# Shaping an antibody Fv against a deazaflavin-dependent nitroreductase

The target is a deazaflavin-dependent nitroreductase from Actinomycetes.

Target sequence: MAYLRIDGKLIVIGSFAGADVNPAWVHNLRANPAAHVEIGTESFDVIARELPPAERDAAFPKITAAAPGFGDYQAKTTRVIPLFELQPTN

Starting Fv, with heavy chain (HC) and light chain (LC) each numbered sequentially: VH: EVQLQQSGPELVKPGASVKISCKASGYTFTYSDMNWVKQSHGKSLEWIGDIITQRGKTSYNQKFKARATLTVDKSSSTAYMELRSLTSEDSAVYYCVKADSGDDDVEIFEVWGTGTTVTVSS VL: DIVMTQSPASLAVSLGQRATISCRASKSLFALSINFLHWYQQKPGQPPKLLIYLASKLASGVPVRFSGSGSGTDFTLNIHPVEEEDVATYYCQHTWRLPYTFGSGTKLEIK

A model of the two together, with the target as the first chain:
Amino acid sequence: MAYLRIDGKLIVIGSFAGADVNPAWVHNLRANPAAHVEIGTESFDVIARELPPAERDAAFPKITAAAPGFGDYQAKTTRVIPLFELQPTN
Amino acid sequence: EVQLQQSGPELVKPGASVKISCKASGYTFTYSDMNWVKQSHGKSLEWIGDIITQRGKTSYNQKFKARATLTVDKSSSTAYMELRSLTSEDSAVYYCVKADSGDDDVEIFEVWGTGTTVTVSS
Amino acid sequence: DIVMTQSPASLAVSLGQRATISCRASKSLFALSINFLHWYQQKPGQPPKLLIYLASKLASGVPVRFSGSGSGTDFTLNIHPVEEEDVATYYCQHTWRLPYTFGSGTKLEIK
């Protein structure tokens, strides 16, 4: 799972390469934001917060600056690729 | 099981066009993009482009953009690549390639088609 | 375009020994805690088959004697122990950005 920290927040990217549909995990997090995640060598429980449009649009250029291929994915799709903040609960 | 069955070999003259088919089965066709790759003489691999199967939006390697056209027929789960103005340098095996549609965030060439040999002879 | 340089172009390895194949990218392929680098195996007369994705993850059904390592610009495919069925050409590929490019391949033979 691709992720980065922006201003101390752990952000994950709801890309599905260039597909016009969200991956299953995006639908799952929207339905139930409580999740167990494995990132790097760690695993922990989180509450996922989908970034509102203004916050998402401010964060996405930081992602494409780090990994330009995500700009290619966004250009291919009509959906707005969602971003989620993962907030540890334990 | 995911399978990508391609059309049979083509023998064509310089200046002609060829249209290769790629019939997909074993997955939801509109949930993955389809890529096309050229393999010259069993060696060099070159990405030609891709197509978003749901709405037909294409991206092309600039090398092929003037002569290649990617299309899909969603009702038959079939992708097509047309290559125009053929020369001997276009003699190659052409593959369709399904991108990964699992939990991964990034483009991965998961399943390759059976391959279509195009021979351009004068 | 990102240039992918493989070495060696070919190698011959005895059964049961280790084969090591290198891939170097002209730009770093590491970001967001992942490497955008993949390996494919192509046996004679067959299409390529996904072997390793994201530098080190084995594709479904790939035996554990295959392993991938490296990060950034330098990546390695290891095969240990080498078996008769491993006679193939191996390609690295990036999906960092368009256009996607491949290494020129490494042909593995049994000596």

All structures and outcomes here are computed predictions, and none has been checked by experiment.

## The HC loops and LC position 32

Suppose HC Asp50 to Trp, HC Asp105 to Tyr and LC Leu32 to Gln are made together. Would that be a predicted upgrade for binding?

No, a large downgrade, and the starting design stays the template, the best so far on which each step builds. There, HC Asp50 forms a salt bridge with target Lys76, the HC Asp105 backbone hydrogen-bonds to target Ser15, and LC Leu32 rests against target Ala2, Tyr3, Leu4, Ala67 and Phe70. The variant cannot be placed reliably, and the blame cannot be divided.

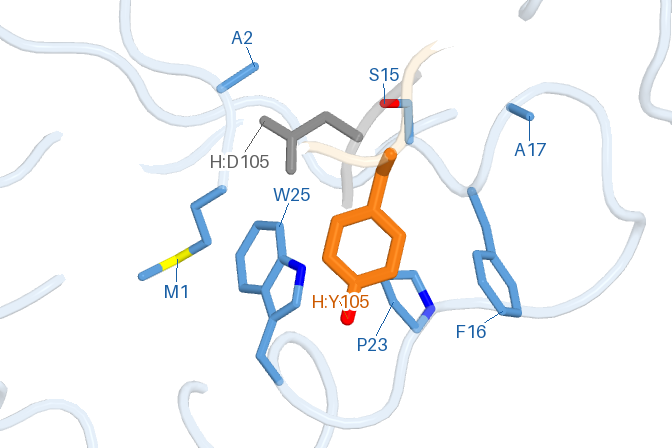
HC Asp105 to Tyr near target Ser15, Phe16 and Trp25, with the old side chain gray, the new one orange and target residues blue. In every panel, a dashed line is a polar contact in that particular model; the text counts only contacts that most of the models share.

Is the variant with HC Asp103 to Leu and LC Leu98 to Ile predicted to bind more strongly?

No, it appears comparable and is not kept. Neither HC 103 residue holds a lasting contact. LC Ile98 retains the backbone hydrogen bond to target Asp72 but loses leucine's packing there, while LC Arg97 gains a salt bridge to Asp72, perhaps compensating.

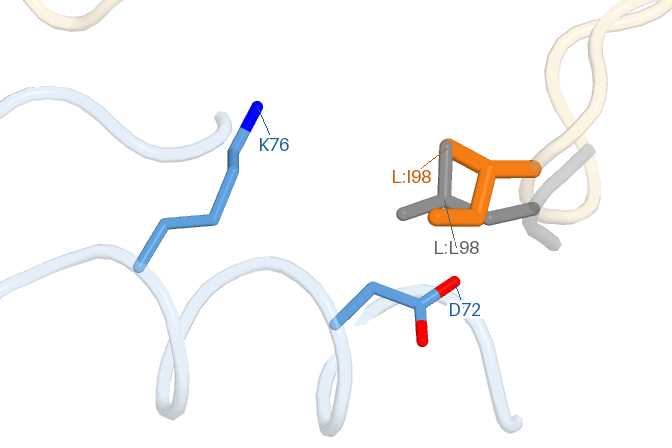
LC Leu98 to Ile beside target Asp72 and Lys76.

Is modelled binding enhanced by LC Leu32 to Arg?

No, it is greatly diminished. Leucine lies in a largely nonpolar patch and pairs its backbone with that of target Tyr3, whereas arginine yields no dependable binding arrangement. A long, charged side chain probably suits this patch poorly.

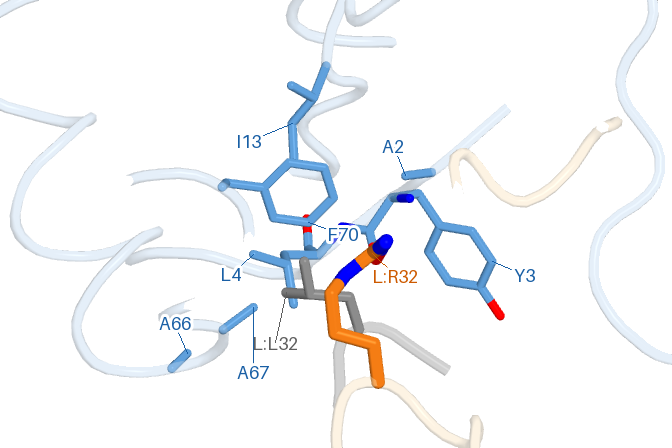
LC Leu32 to Arg among target Tyr3, Leu4, Ala67 and Phe70.

Does combining LC Leu32 to Arg with LC Tyr100 to Gly improve predicted affinity?

No, it drops sharply, again with an uncertain placement. LC Tyr100 only grazes target Tyr73 and Lys76, and removing its ring does not offset the arginine.

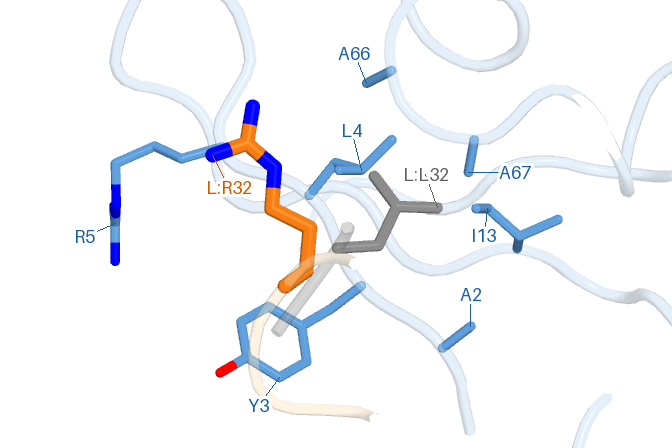
LC Leu32 to Arg near target Ala2, Tyr3, Leu4 and Ala67.

Could HC Thr53 to Pro with LC Leu32 to Val weaken the modelled interaction?

Unlikely; the pair should strengthen it, and becomes the template. LC Val32 keeps the backbone pairing with target Tyr3 and most of leucine's packing, while HC Val106 gains contact with target Tyr73 and LC Ile34 with target Ala2. LC Ser33 loses its hydrogen bond to Tyr3. HC 53 has no stable contact either way, though proline may stiffen its loop, so the credit stays with the pair.

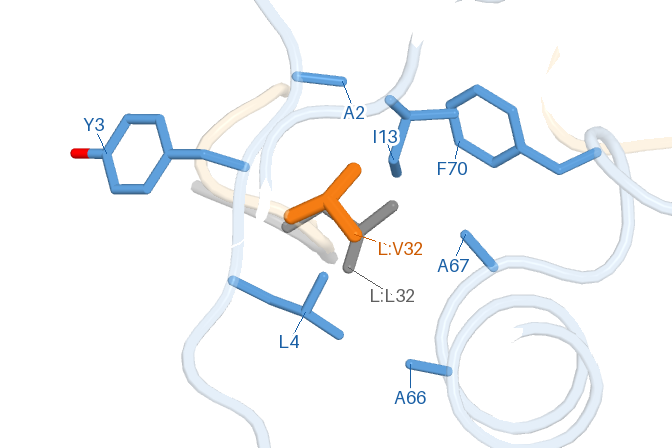
LC Leu32 to Val among target Ala2, Leu4, Ala67 and Phe70.

## LC position 33 and the third HC loop

Would HC Asp103 to Asn, LC Ser33 to Gly and LC Thr95 to Tyr be a predicted upgrade?

No, a downgrade. Glycine gives up most of serine's contact with target Tyr3, while the other two positions are marginal before and after. HC packing against target Gly18, Val21 and Phe70 also disappears, apparently outweighing a new salt bridge between HC Glu107 and target Lys76.

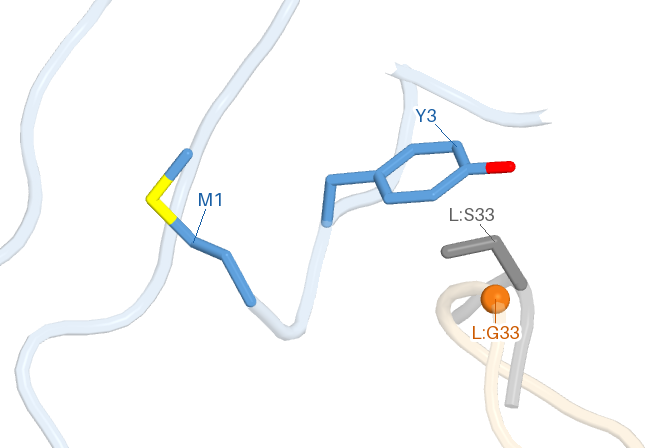
LC Ser33 to Gly beside target Met1 and Tyr3.

Is the variant with HC Tyr31 to Ile, Ser59 to Lys and Glu107 to Arg predicted to bind more strongly?

No, it appears to bind more weakly. HC Ile31 loses tyrosine's contact with target Val21, and HC Lys59 loses serine's faint one with target Lys76. HC Arg107 keeps the backbone bond to target Tyr73 and bonds to the target Ala17 backbone, but brings positive charge near Lys76, a plausible source of repulsion.

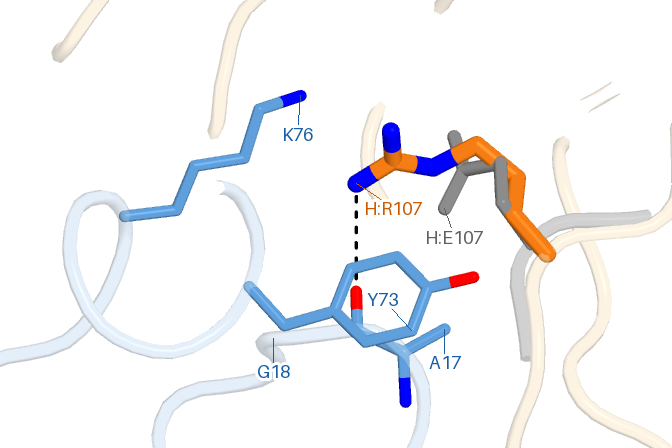
HC Glu107 to Arg near target Ala17, Tyr73 and Lys76.

Is modelled binding enhanced by HC Gln54 to Ser, HC Ser101 to Pro and LC Ser33 to Asn?

Yes, greatly, and all three enter the template. LC Asn33 restores a hydrogen bond to target Tyr3, and HC Pro101 extends its packing from target Phe16 to Ala17. Nearby, HC Asp105 pairs its backbone with Phe16 and HC Asp104 bonds to the target Met1 backbone, suggesting a better-seated loop. The gain comes although HC Ser54 touches target Asp20 less than glutamine did.

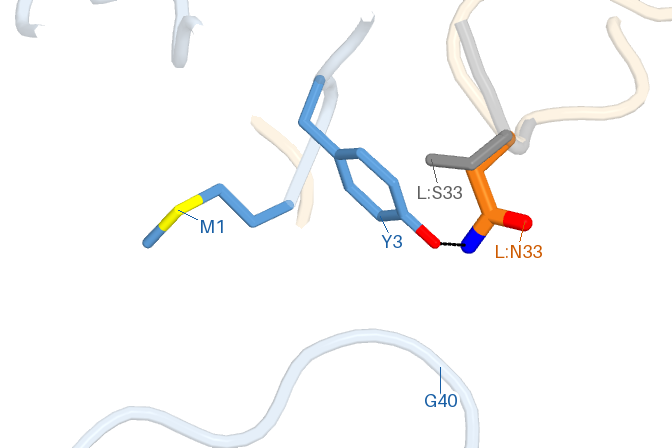
LC Ser33 to Asn beside target Met1 and Tyr3.

## Around target Asp20, Lys76 and Pro68

Do HC Arg55 to Gln, HC Asp104 to Thr, HC Glu107 to Ala and LC Leu98 to Arg improve predicted affinity?

No, it drops steeply. HC Gln55 bonds to target Asp20 instead of the target Lys76 backbone, HC Thr104 loses the bond to target Met1, and HC Ala107 loses the salt bridge to Lys76. LC Arg98 forms a salt bridge with target Asp72 but crowds Lys76 with positive charge. Several of these changes may contribute.

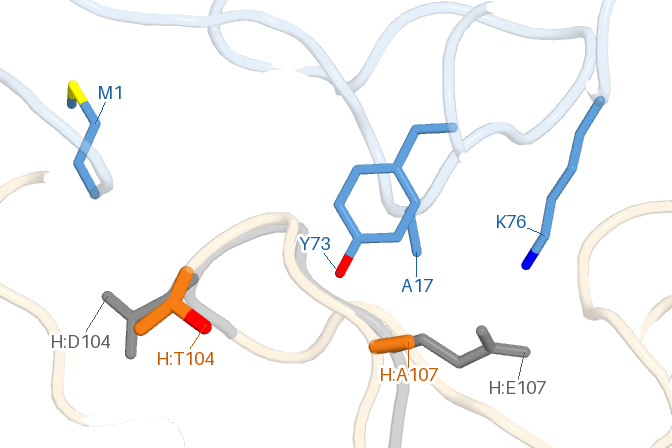
HC Glu107 to Ala and HC Asp104 to Thr near target Met1, Tyr73 and Lys76.

Could HC Arg55 to Asn with LC Ile34 to Leu, Trp96 to Phe and Arg97 to Ser weaken the modelled interaction?

Yes, it likely weakens it. HC Asn55 preserves the bond to the target Lys76 backbone and adds one to target Asp20, while LC Leu34 and Ser97 keep their predecessors' packing. However, LC Phe96 loses contact with target Ala67, and HC Asp105 loses its pairing with target Phe16. No single cause is isolated.

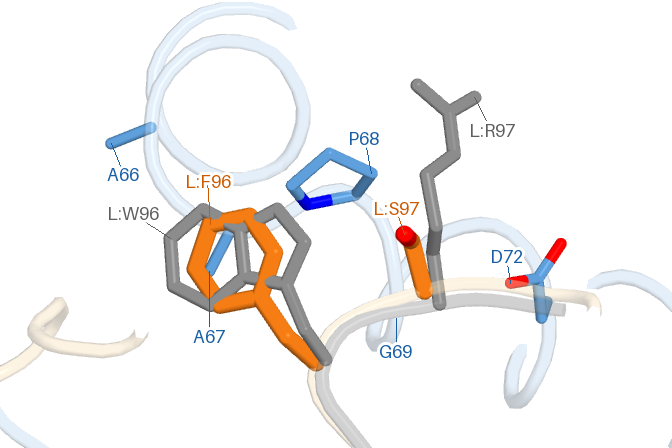
LC Trp96 to Phe and LC Arg97 to Ser near target Ala67, Pro68 and Gly69.

Suppose HC Arg55 to Leu is made alone. Would that be a predicted upgrade?

No, a large downgrade. Leucine lies against target Asp20, but its side chain cannot replace arginine's hydrogen bond to the target Lys76 backbone. This polar site seems to need a hydrogen-bond donor, even though HC Lys57 gains a bond to the target Ala75 backbone.

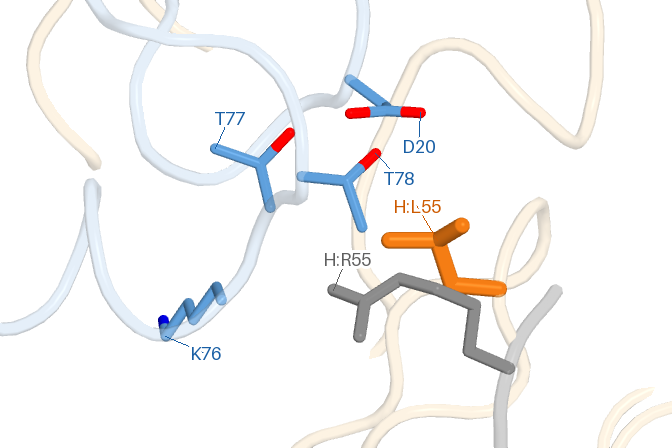
HC Arg55 to Leu near target Asp20, Lys76 and Thr78.

## HC positions 101, 55 and 52

Is the HC Pro101 to His variant predicted to bind more strongly?

No, it appears to bind far more weakly. Histidine still meets target Phe16 and Ala17, but the backbone pairing between HC Asp105 and Phe16 is lost. Proline's rigid ring therefore probably matters for loop shape more than for direct contact.

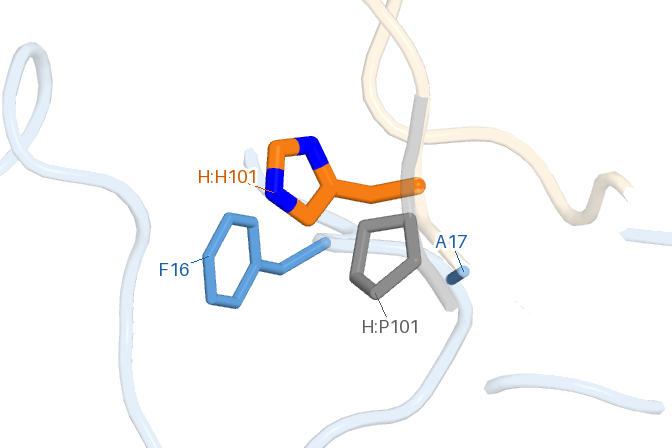
HC Pro101 to His beside target Phe16 and Ala17.

Is modelled binding enhanced by HC Arg55 to Phe, LC Asn33 to Thr and LC Arg97 to Gln?

No, it is greatly diminished, with no trustworthy placement. The original residues bond to target Lys76, bond to target Tyr3 and touch target Pro68, respectively. Phenylalanine, like leucine, lacks a side-chain donor, but its share of the loss is unknown.

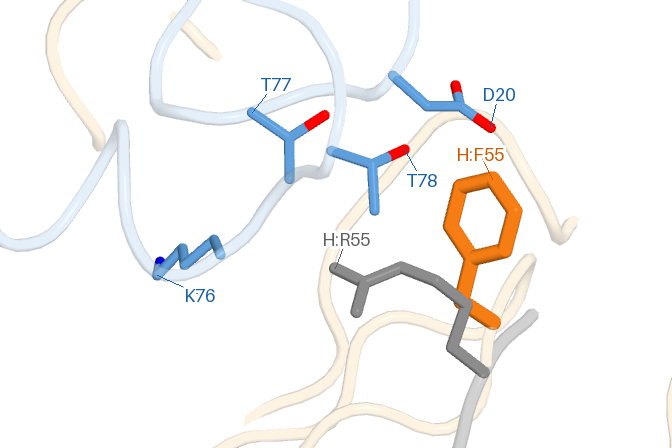
HC Arg55 to Phe near target Asp20, Lys76 and Thr78.

Do HC Arg55 to Asp and LC Trp96 to Gln improve predicted affinity?

No, it falls a long way. HC Asp55 loses the bond to target Lys76 and sets a negative charge beside target Asp20. LC Gln96 keeps the backbone bond to target Gly69 but lacks tryptophan's packing on target Ala67 and Pro68. Both substitutions plausibly hurt.

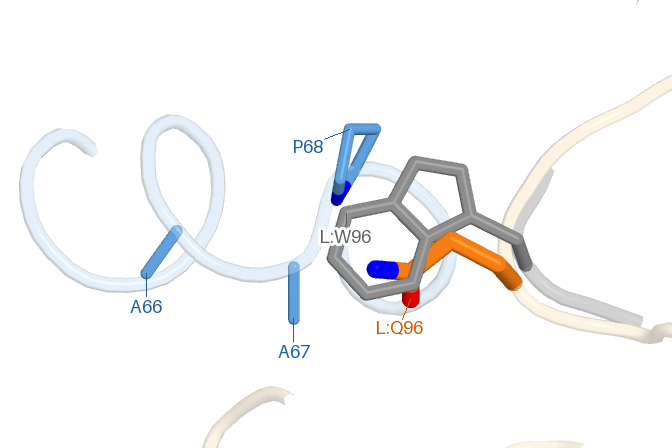
LC Trp96 to Gln beside target Ala66, Ala67 and Pro68.

Could HC Ile52 to Leu weaken the modelled interaction?

Unlikely; it should strengthen it, and it joins the template. Leucine keeps the contact with target Lys76 and also reaches target Ala19, while HC Ser54 settles against target Asp20. The two side chains are isomers, so the benefit probably comes from shape.

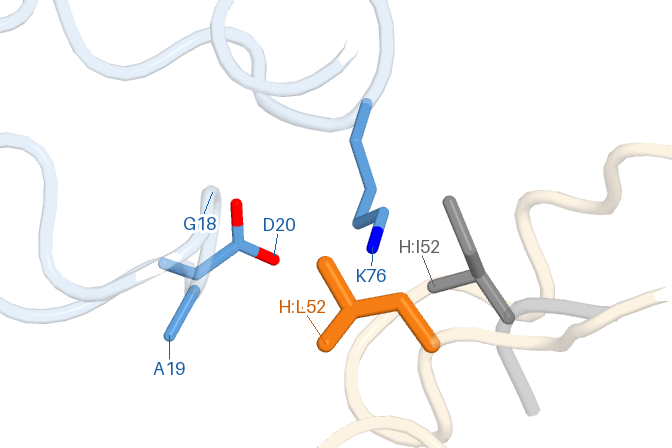
HC Ile52 to Leu near target Ala19, Asp20 and Lys76.

Would HC Arg55 to Leu, Pro101 to Ile and Asp104 to Ile be a predicted upgrade?

No, a large downgrade. In this template, HC Arg55 has both a salt bridge to target Asp20 and the bond to the target Lys76 backbone, and leucine offers neither. HC Ile101 slips away from target Phe16 and Ala17, and HC Ile104 loses the bond to target Met1. Nonpolar bulk apparently cannot replace these specific interactions.

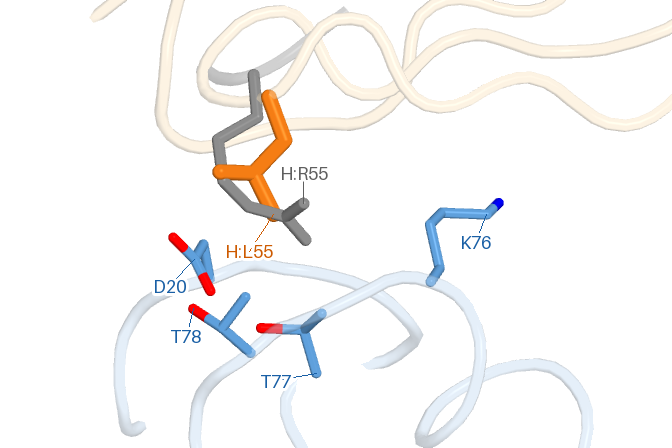
HC Arg55 to Leu near target Asp20, Lys76 and Thr77.

## The first HC loop and the LC loops

Is the variant with HC Asp33 to Ile, HC Arg55 to Asn, LC Ile34 to Leu and LC Arg97 to Ser predicted to bind more strongly?

Yes, it appears to, and it becomes the template. HC Ile33 trades a salt bridge with target Lys76 for packing, while HC Ser59 gains a hydrogen bond to that lysine. HC Asn55 bonds to both target Asp20 and the Lys76 backbone. LC Leu34 and Ser97 still touch target Ala2 and Pro68. Three of these substitutions appeared earlier in a weaker variant, so context matters: this one has HC Ile33 and Leu52 and retains LC Trp96.

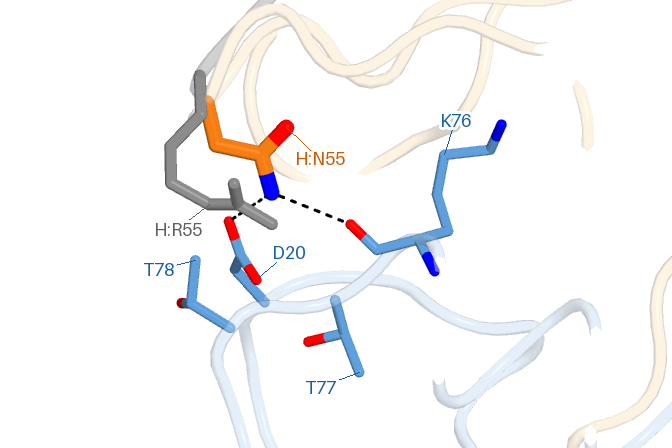
HC Arg55 to Asn near target Asp20, Lys76 and Thr78.

Is modelled binding enhanced by HC Tyr31 to Glu with LC Phe30 to Ser, Thr95 to Gly and Trp96 to Phe?

No, it is essentially unaltered, and the template stands. HC Glu31 still touches target Val21, and LC 30 and 95 have no persistent contacts either way. LC Phe96 here preserves tryptophan's packing on target Ala67 and Pro68, suggesting that a smaller aromatic ring can serve.

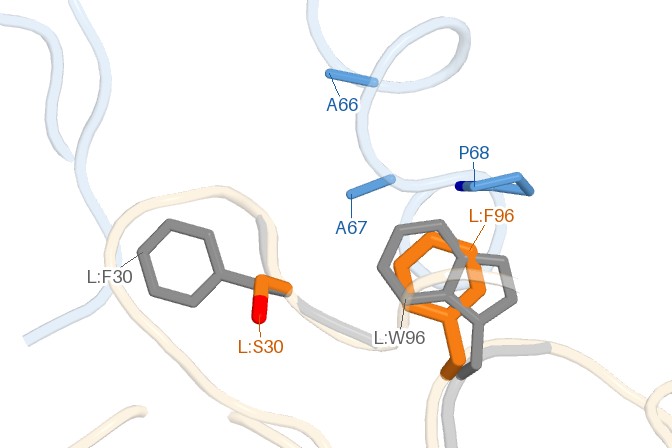
LC Trp96 to Phe and LC Phe30 to Ser, with target Ala66, Ala67 and Pro68.

## What the target wants from a binder

The best design carries HC Ile33, Leu52, Pro53, Ser54, Asn55 and Pro101 with LC Val32, Asn33, Leu34 and Ser97. Its interface is confidently modelled, and it is predicted to bind far better than the start.

Final sequence: VH: EVQLQQSGPELVKPGASVKISCKASGYTFTYSIMNWVKQSHGKSLEWIGDILPSNGKTSYNQKFKARATLTVDKSSSTAYMELRSLTSEDSAVYYCVKADPGDDDVEIFEVWGTGTTVTVSS VL: DIVMTQSPASLAVSLGQRATISCRASKSLFAVNLNFLHWYQQKPGQPPKLLIYLASKLASGVPVRFSGSGSGTDFTLNIHPVEEEDVATYYCQHTWSLPYTFGSGTKLEIK

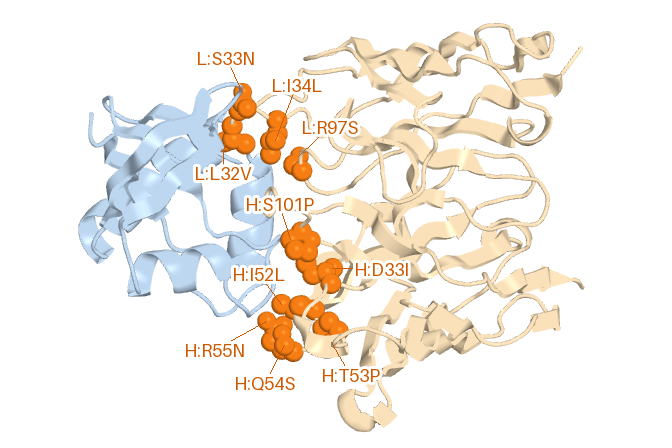
The final complex, with the target pale blue, the binder pale orange and side chains that differ from the start as orange spheres.

Around target Lys76, the predictions favor nonpolar packing from HC Ile33 and Leu52, with HC Asp50 and Ser59 as polar partners. HC 55 needs a donor that reaches the Lys76 backbone, as asparagine and arginine do. Along target Ser15 to Ala17, they favor HC Pro101, which seems to position HC Asp105 for backbone bonds.

On the LC, they favor a modest nonpolar residue at 32 against target Leu4 and Phe70, asparagine at 33 for target Tyr3, and an aromatic ring at 96 over target Ala67 and Pro68.

They disfavor arginine at LC 32, histidine at HC 101 and nonpolar residues at HC 55. With less certainty, since these came in groups, they also disfavor negative charge beside target Asp20 and added positive charge near target Lys76.